Nanobody variants against a bacterial acyl-CoA-binding protein

The target is a bacterial acyl-CoA-binding protein: MSDLQARFEEAVAQSKTLPERPDNFTLLRIYALFKQGTEGDVSGTRPGMTDFVGRAKFDAWEMLKGKSKEEAQEAYVALVDELKG

The starting nanobody, numbered sequentially along its chain, is: QLQLVESGGGLVQPGGSLRLSCEASGFTDRTNTMAWYRQAPGKQRELVAFISIIGKIDYADSVKGRFTISRDNAKNTVYLQMNSLRPEDTAIYYCAKIRFVLLTYYYIYWGKGTPVTVSS

Backbone model:
């Protein structure tokens, strides 16, 4: 297990116990960085126009297209570290 | 008190234009999805346009190329520029704010509506 992978897995666990609930924009960024860091570039069918939550998630992930899994994991760790205070 | 207040509706001839505004007040967050819906007599309320929390914009097929949604986050206001209006655009237009809950489900907060009539 690489050092980054260990830090990423710890950050994922810590994201579940944050001292304050992040706003919806930050929640979308946490989600998108996790998907990019674990699955890479966006895949699948963009959800329909009336699936507001599903579409927001897909679009947030799509904005990260081209970022490597490692880059996304580093950004995820940094974001969670910032949110922990 | 949470409020969405629309303005800019009225009577216009076919081919004309109107600009709708919706000011949101009392909300503590400025980053949720904002949308315009419309409801014609005897029909269900339908989504016309929206601008998502991340700034992505979508339109119903029936208005693509004629309507433009925009947002001024500093004023907590969303706009709908309606061009090349047709009689079938006649409806009450509602501003809506879609607030997500933990990225699981959402609430829709509705304005009072502003009537638009397109008639010769």

All structures and effects on binding here are computational predictions drawn from modelled interfaces, not measurements.

Problem: Is the replacement L103->V worth making in the binder?

Solution: Probably not; binding is predicted to fall. In the binder's CDR3 loop, L103 rests against target L27, L28 and K57 and makes a backbone hydrogen bond to K57. The valine variant cannot be placed on the target with confidence, perhaps because its shorter side chain lacks the reach. The starting design remains the parent, the best design so far.

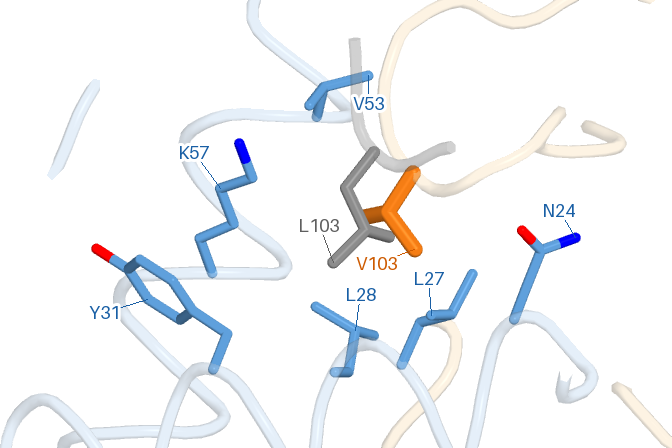
L103->V near target L27, L28 and K57, with the old side chain gray, the new one orange and target residues blue. These views use one predicted model apiece and draw its polar contacts as dashes; only those that persist from model to model count as bonds in the text.

Problem: True or false: the L103->D/Y105->S variant would outperform the parent.

Solution: False, it is predicted to underperform, and its binding position is uncertain. Binder Y105 only grazes target V53, so the likelier cause is a charged aspartate beside the target's leucines, though the replacements are not tested separately.

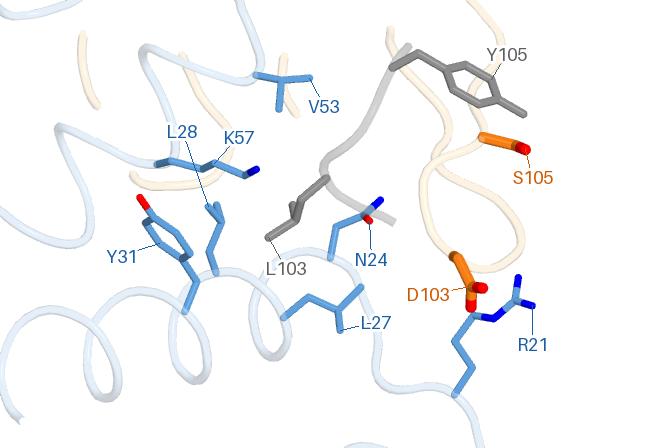
L103->D/Y105->S laid onto the parent's pose, with target L27, L28, V53 and K57.

Problem: Should I54->L be avoided?

Solution: No, it boosts predicted binding. In CDR2, I54 contacts target F25, D59 and M63. Leucine keeps these and also reaches L28 and A60. It is the same size as isoleucine but branches farther from the backbone, which seems to fit better between the target's helices. This variant becomes the parent.

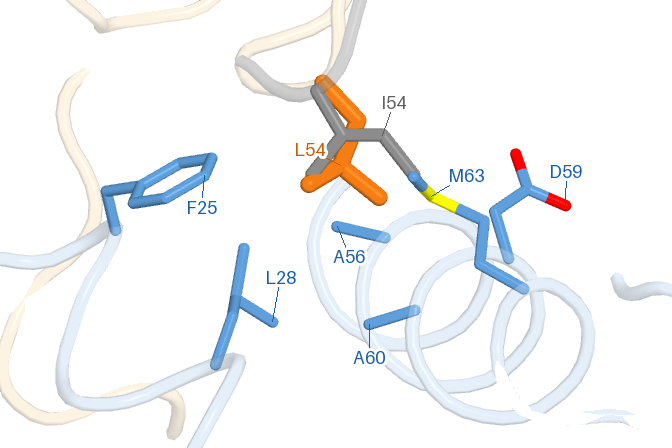
I54->L among target F25, L28, D59, A60 and M63.

Problem: What happens to affinity when L54->I/F100->I is introduced?

Solution: Predicted affinity falls. Binder position 54 loses target F25, L28 and A60. In CDR3, isoleucine keeps F100's backbone hydrogen bond to target N24 and its contact with V53, but misses F52 and A56. The reduced packing at either position could be responsible.

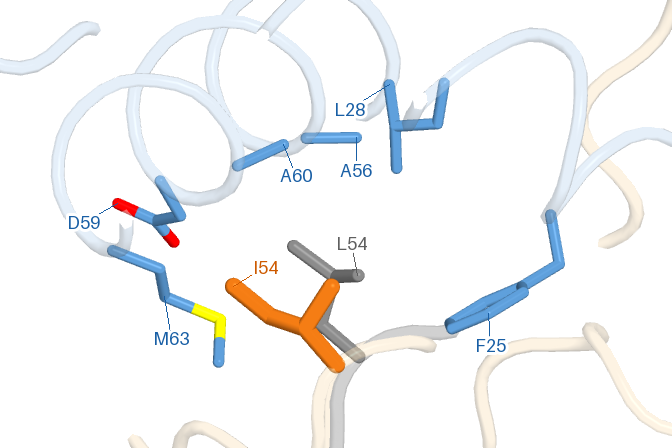
L54->I with target F25, L28, D59, A60 and M63.

Problem: What does L102->F/L103->G do to binding?

Solution: It is predicted to impair binding severely. The parent's L102 lies against target R21, next to the anchoring L103, and the variant has no reliable bound arrangement. Glycine removes the side chain that meets target L27 and L28 and may loosen CDR3, although the bulkier F102 could contribute.

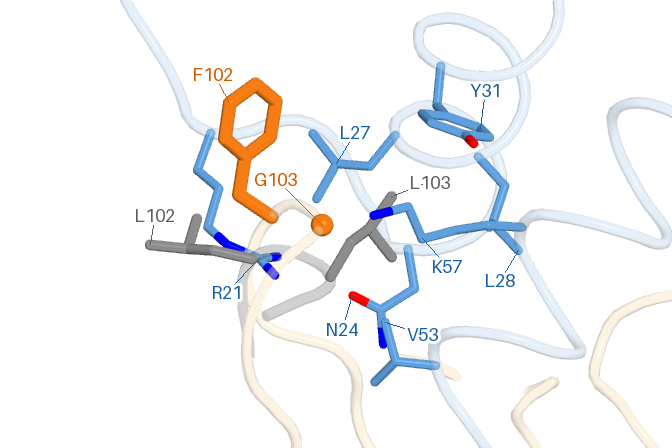
L102->F/L103->G near target R21, L27, L28 and K57.

Problem: Does L54->I/Y106->E undermine what the parent does well?

Solution: Yes, predicted binding is far weaker, and no convincing complex emerges. Isoleucine is already the less favored choice at 54. Binder Y106, in CDR3, covers target F52 and V53, and a charged glutamate is probably a poor partner for that nonpolar patch.

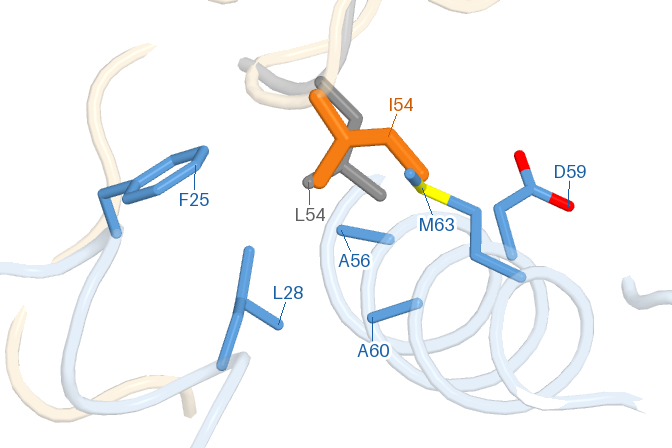
L54->I beside target F25, L28, D59 and M63.

Problem: Consider D58->G/Y105->R for the binder. Worth it?

Solution: Probably, yes; a gain in binding is predicted. In CDR2, D58 forms salt bridges with target R46 and R55 and leans on M49, whereas glycine merely brushes M49. Binder position 105 hardly meets target V53 before or after. Elsewhere, binder T33 gains contact with target F52, and binder K56 with target D59. A small resettling of the interface may outweigh the lost salt bridges, but neither replacement can take sole credit. Both carry forward into the new parent.

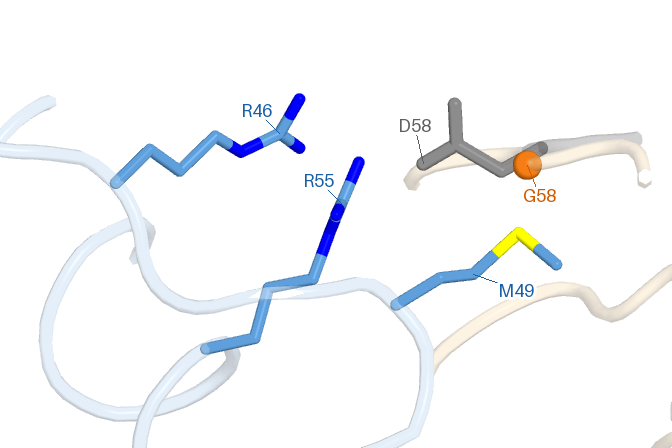
D58->G with target R46, M49 and R55.

Problem: True or false: the L54->V/F100->L variant would bind better than the parent.

Solution: False, it is expected to bind less well. Valine at 54 holds target D59 and M63 but gives up F25, L28 and A60, while leucine at 100 loses target A56. Both replacements are hydrophobic, which suggests that size and shape matter too.

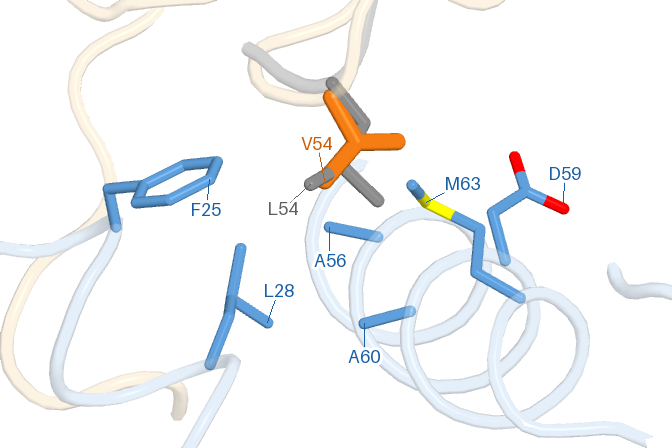
L54->V among target F25, L28, D59, A60 and M63.

Problem: Should K56->L be avoided?

Solution: Not necessarily; it is predicted to be neutral. In this parent, K56 of CDR2 lies along target D59 and M63, and leucine does the same. The lysine's hydrocarbon stem may therefore matter more than its charge. The parent keeps K56.

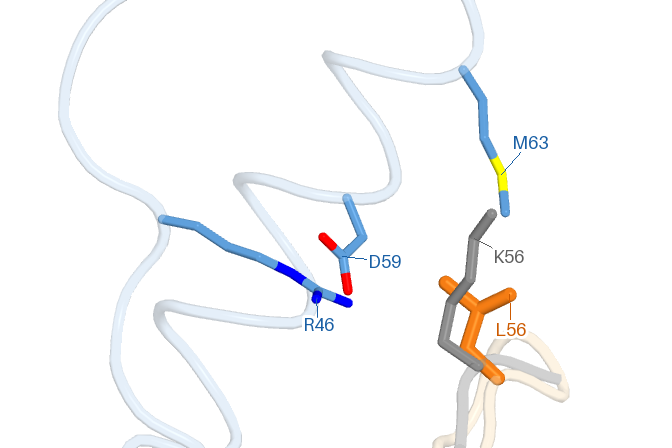
K56->L near target R46, D59 and M63.

Problem: How does affinity respond to I98->F?

Solution: Predicted affinity falls sharply. Binder I98, in CDR3, sits against target F52, and with phenylalanine the complex can no longer be modelled confidently. Aromatic rings often pair well, but there may be no room for another here.

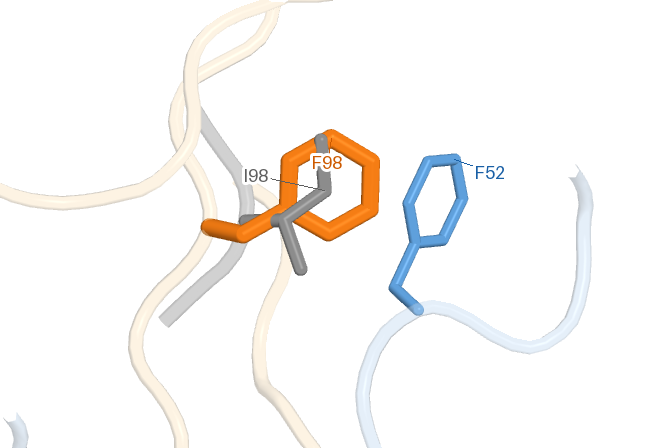
I98->F beside target F52.

Problem: What does T33->I do to binding?

Solution: It greatly impairs predicted binding. This CDR1 position contacts target F52 as either threonine or isoleucine, while binder Y106 loses target V53. The larger side chain might disturb the neighboring loop, but the contacts do not explain so large a drop.

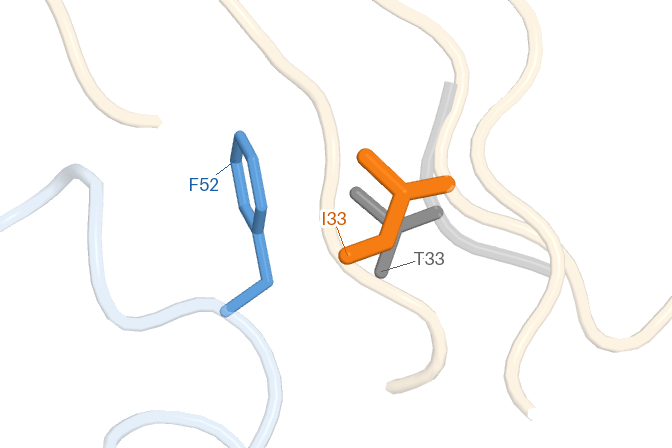
T33->I beside target F52.

Problem: Does I53->V/L103->I undermine the parent's hold on the target?

Solution: Yes, a large loss is predicted, with no dependable placement of the binder. In CDR2, I53 normally meets target N24, F25 and L28. Valine shortens that side chain, and isoleucine moves the branch at 103, so either could spoil a close fit around target L28.

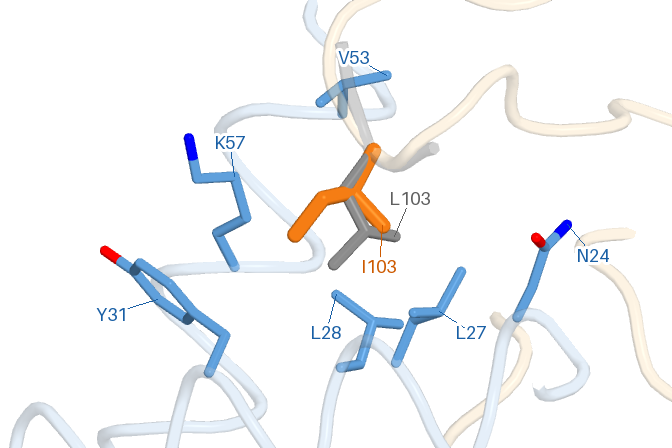
L103->I near target N24, L27, L28 and K57.

Problem: Is L102->F/L103->E worth making?

Solution: Probably not; binding is predicted to fall steeply. Glutamate at 103 makes no lasting contact, and binder position 102 shifts from target R21 to L27 and K57. The phenylalanine appears to take over part of the site that L103 vacates, without making up for the loss.

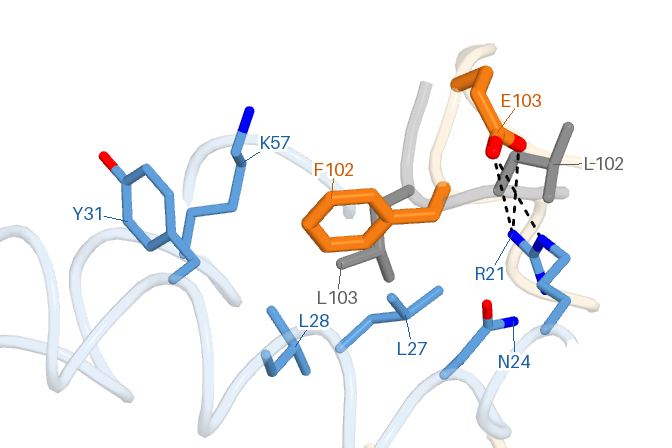
L102->F/L103->E with the parent laid onto the variant's pose, near target R21, L27, L28 and K57.

Problem: True or false: the F100->N variant would outperform the parent.

Solution: False, it is predicted to underperform by a wide margin. Asparagine retains the backbone hydrogen bond to target N24 and contact with V53, but loses F52 and A56. Binder framework residue L47 also parts from target F52. As a lone replacement, this points to the value of the large nonpolar ring.

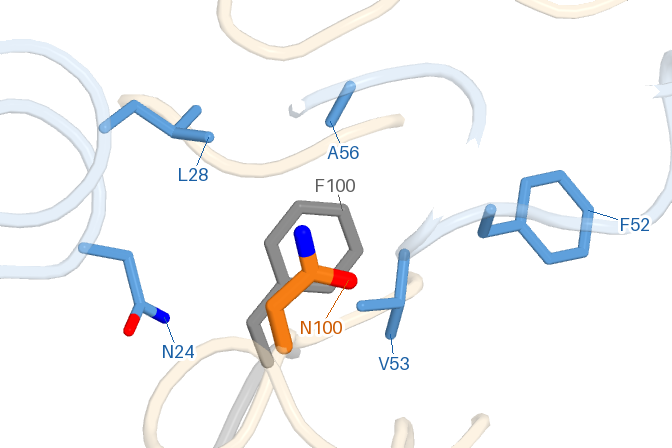
F100->N with target N24, F52, V53 and A56.

Problem: Should K56->Q/Y106->L be avoided?

Solution: Yes, modelled binding drops heavily. Glutamine at 56 keeps target D59 but loses M63, while leucine at 106 still meets target F52 and V53. These modest changes do not fully account for the result, though leucine may cover the patch less well than a tyrosine ring.

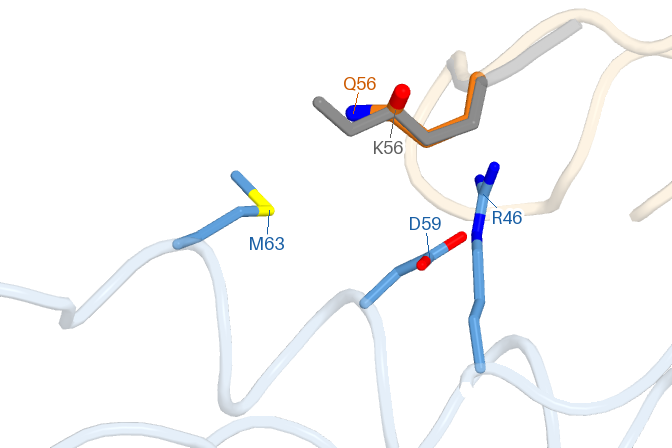
K56->Q near target R46, D59 and M63.

Problem: What happens to affinity with L103->Q/T104->R?

Solution: Computed affinity falls a long way, and the binder's position becomes uncertain. Glutamine brings a polar amide to the site by target L27 and L28, a likely mismatch. Binder T104 only skims target V53, but a long, charged arginine there could add its own penalty.

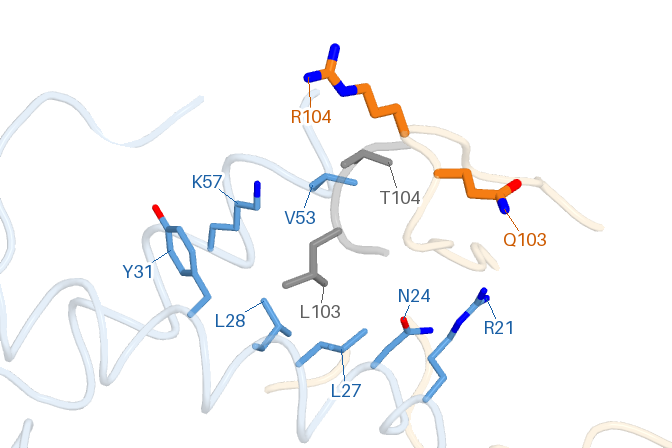
L103->Q/T104->R laid onto the parent's pose, with target L27, L28, V53 and K57.

Problem: What does N32->D/R105->S do to binding?

Solution: It enhances predicted binding. In this parent, N32 of CDR1 has no stable contact, and aspartate only just reaches target N24. Binder position 105 stays at the fringe of target V53. The contacts leave the gain unexplained, although a more negative binder may suit a surface bearing target R21 and K57. The pair is carried forward.

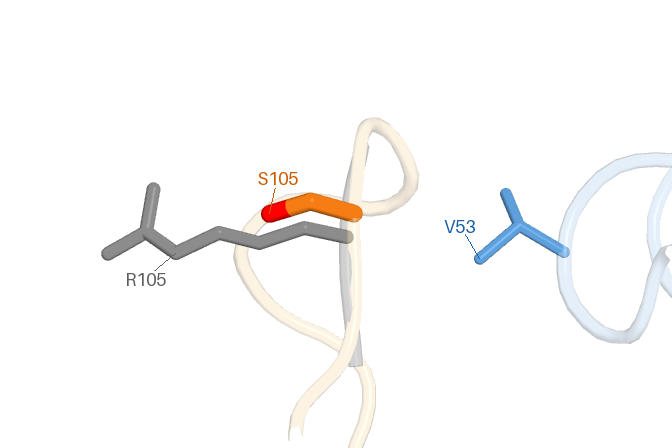
R105->S beside target V53.

Problem: Does L54->Y/F100->V undermine what the parent does well?

Solution: Yes, predicted binding is much weaker. Tyrosine at 54 gains target M63 but loses L28, valine at 100 loses target F52, and binder I53 comes away from target N24 and L28. New salt bridges, from binder R30 to target D23 and binder K56 to target E62, apparently cannot offset the lost packing.

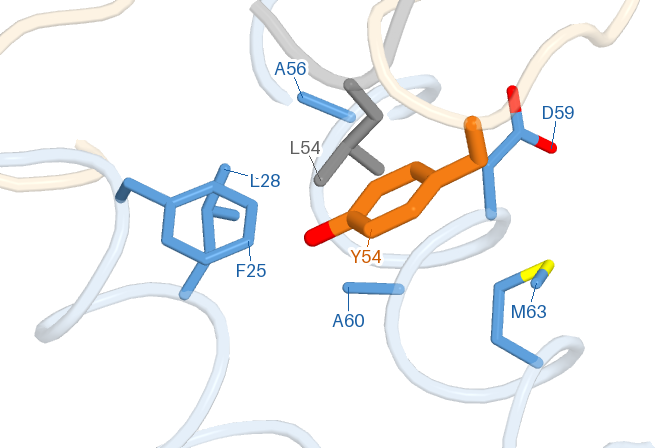
L54->Y among target F25, L28, D59, A60 and M63.

Problem: Consider L54->I/L103->G. Worth it?

Solution: Probably not; a large fall in binding is predicted, and no trustworthy complex is found. The parent's L54 and L103 both touch target L28, so reshaping one and removing the other's side chain plausibly weakens the grip of both loops.

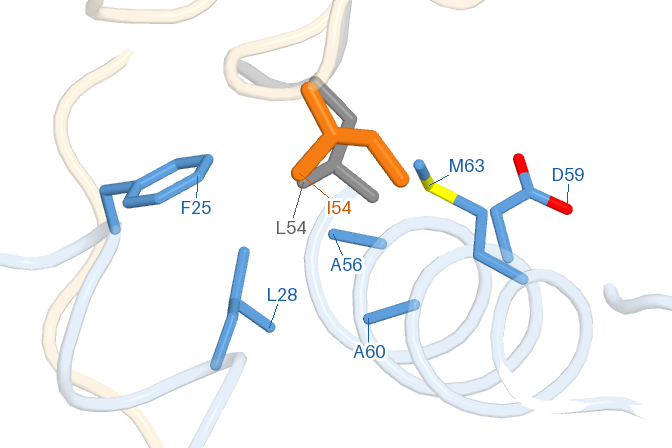
L54->I with target F25, L28, D59 and A60.

The best design overall carries N32->D/I54->L/D58->G/Y105->S relative to the start. It is predicted to bind far better than the starting nanobody, and its interface is modelled with moderate confidence.

Its sequence is: QLQLVESGGGLVQPGGSLRLSCEASGFTDRTDTMAWYRQAPGKQRELVAFISILGKIGYADSVKGRFTISRDNAKNTVYLQMNSLRPEDTAIYYCAKIRFVLLTSYYIYWGKGTPVTVSS

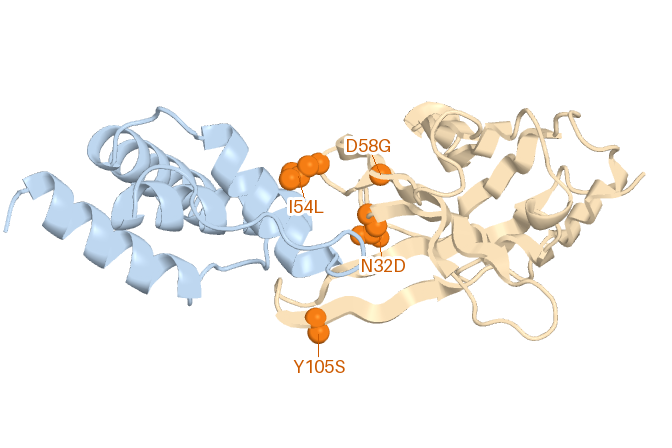
The whole final complex, with the target pale blue, the binder pale orange and side chains that differ from the start as orange spheres.

The predictions favor a binder that fits closely shaped nonpolar side chains against this target's helices. Leucine is preferred at binder position 103, against target L27, L28 and K57, and at 54, against target F25, L28, D59 and A60, with binder I53 alongside. The patch around target F52 and V53 favors phenylalanine at 100, isoleucine at 98 and probably tyrosine at 106, while binder L47 and F50 cover target M49.

There is more freedom at the edges. Binder position 56 accepts lysine or leucine, and G58, D32 and S105 appear in favored pairs, so the salt bridges from position 58 seem dispensable. The predictions argue against polar or smaller residues at 100 and 103, branching next to the backbone at 54 and 103, and extra bulk at 33 and 98.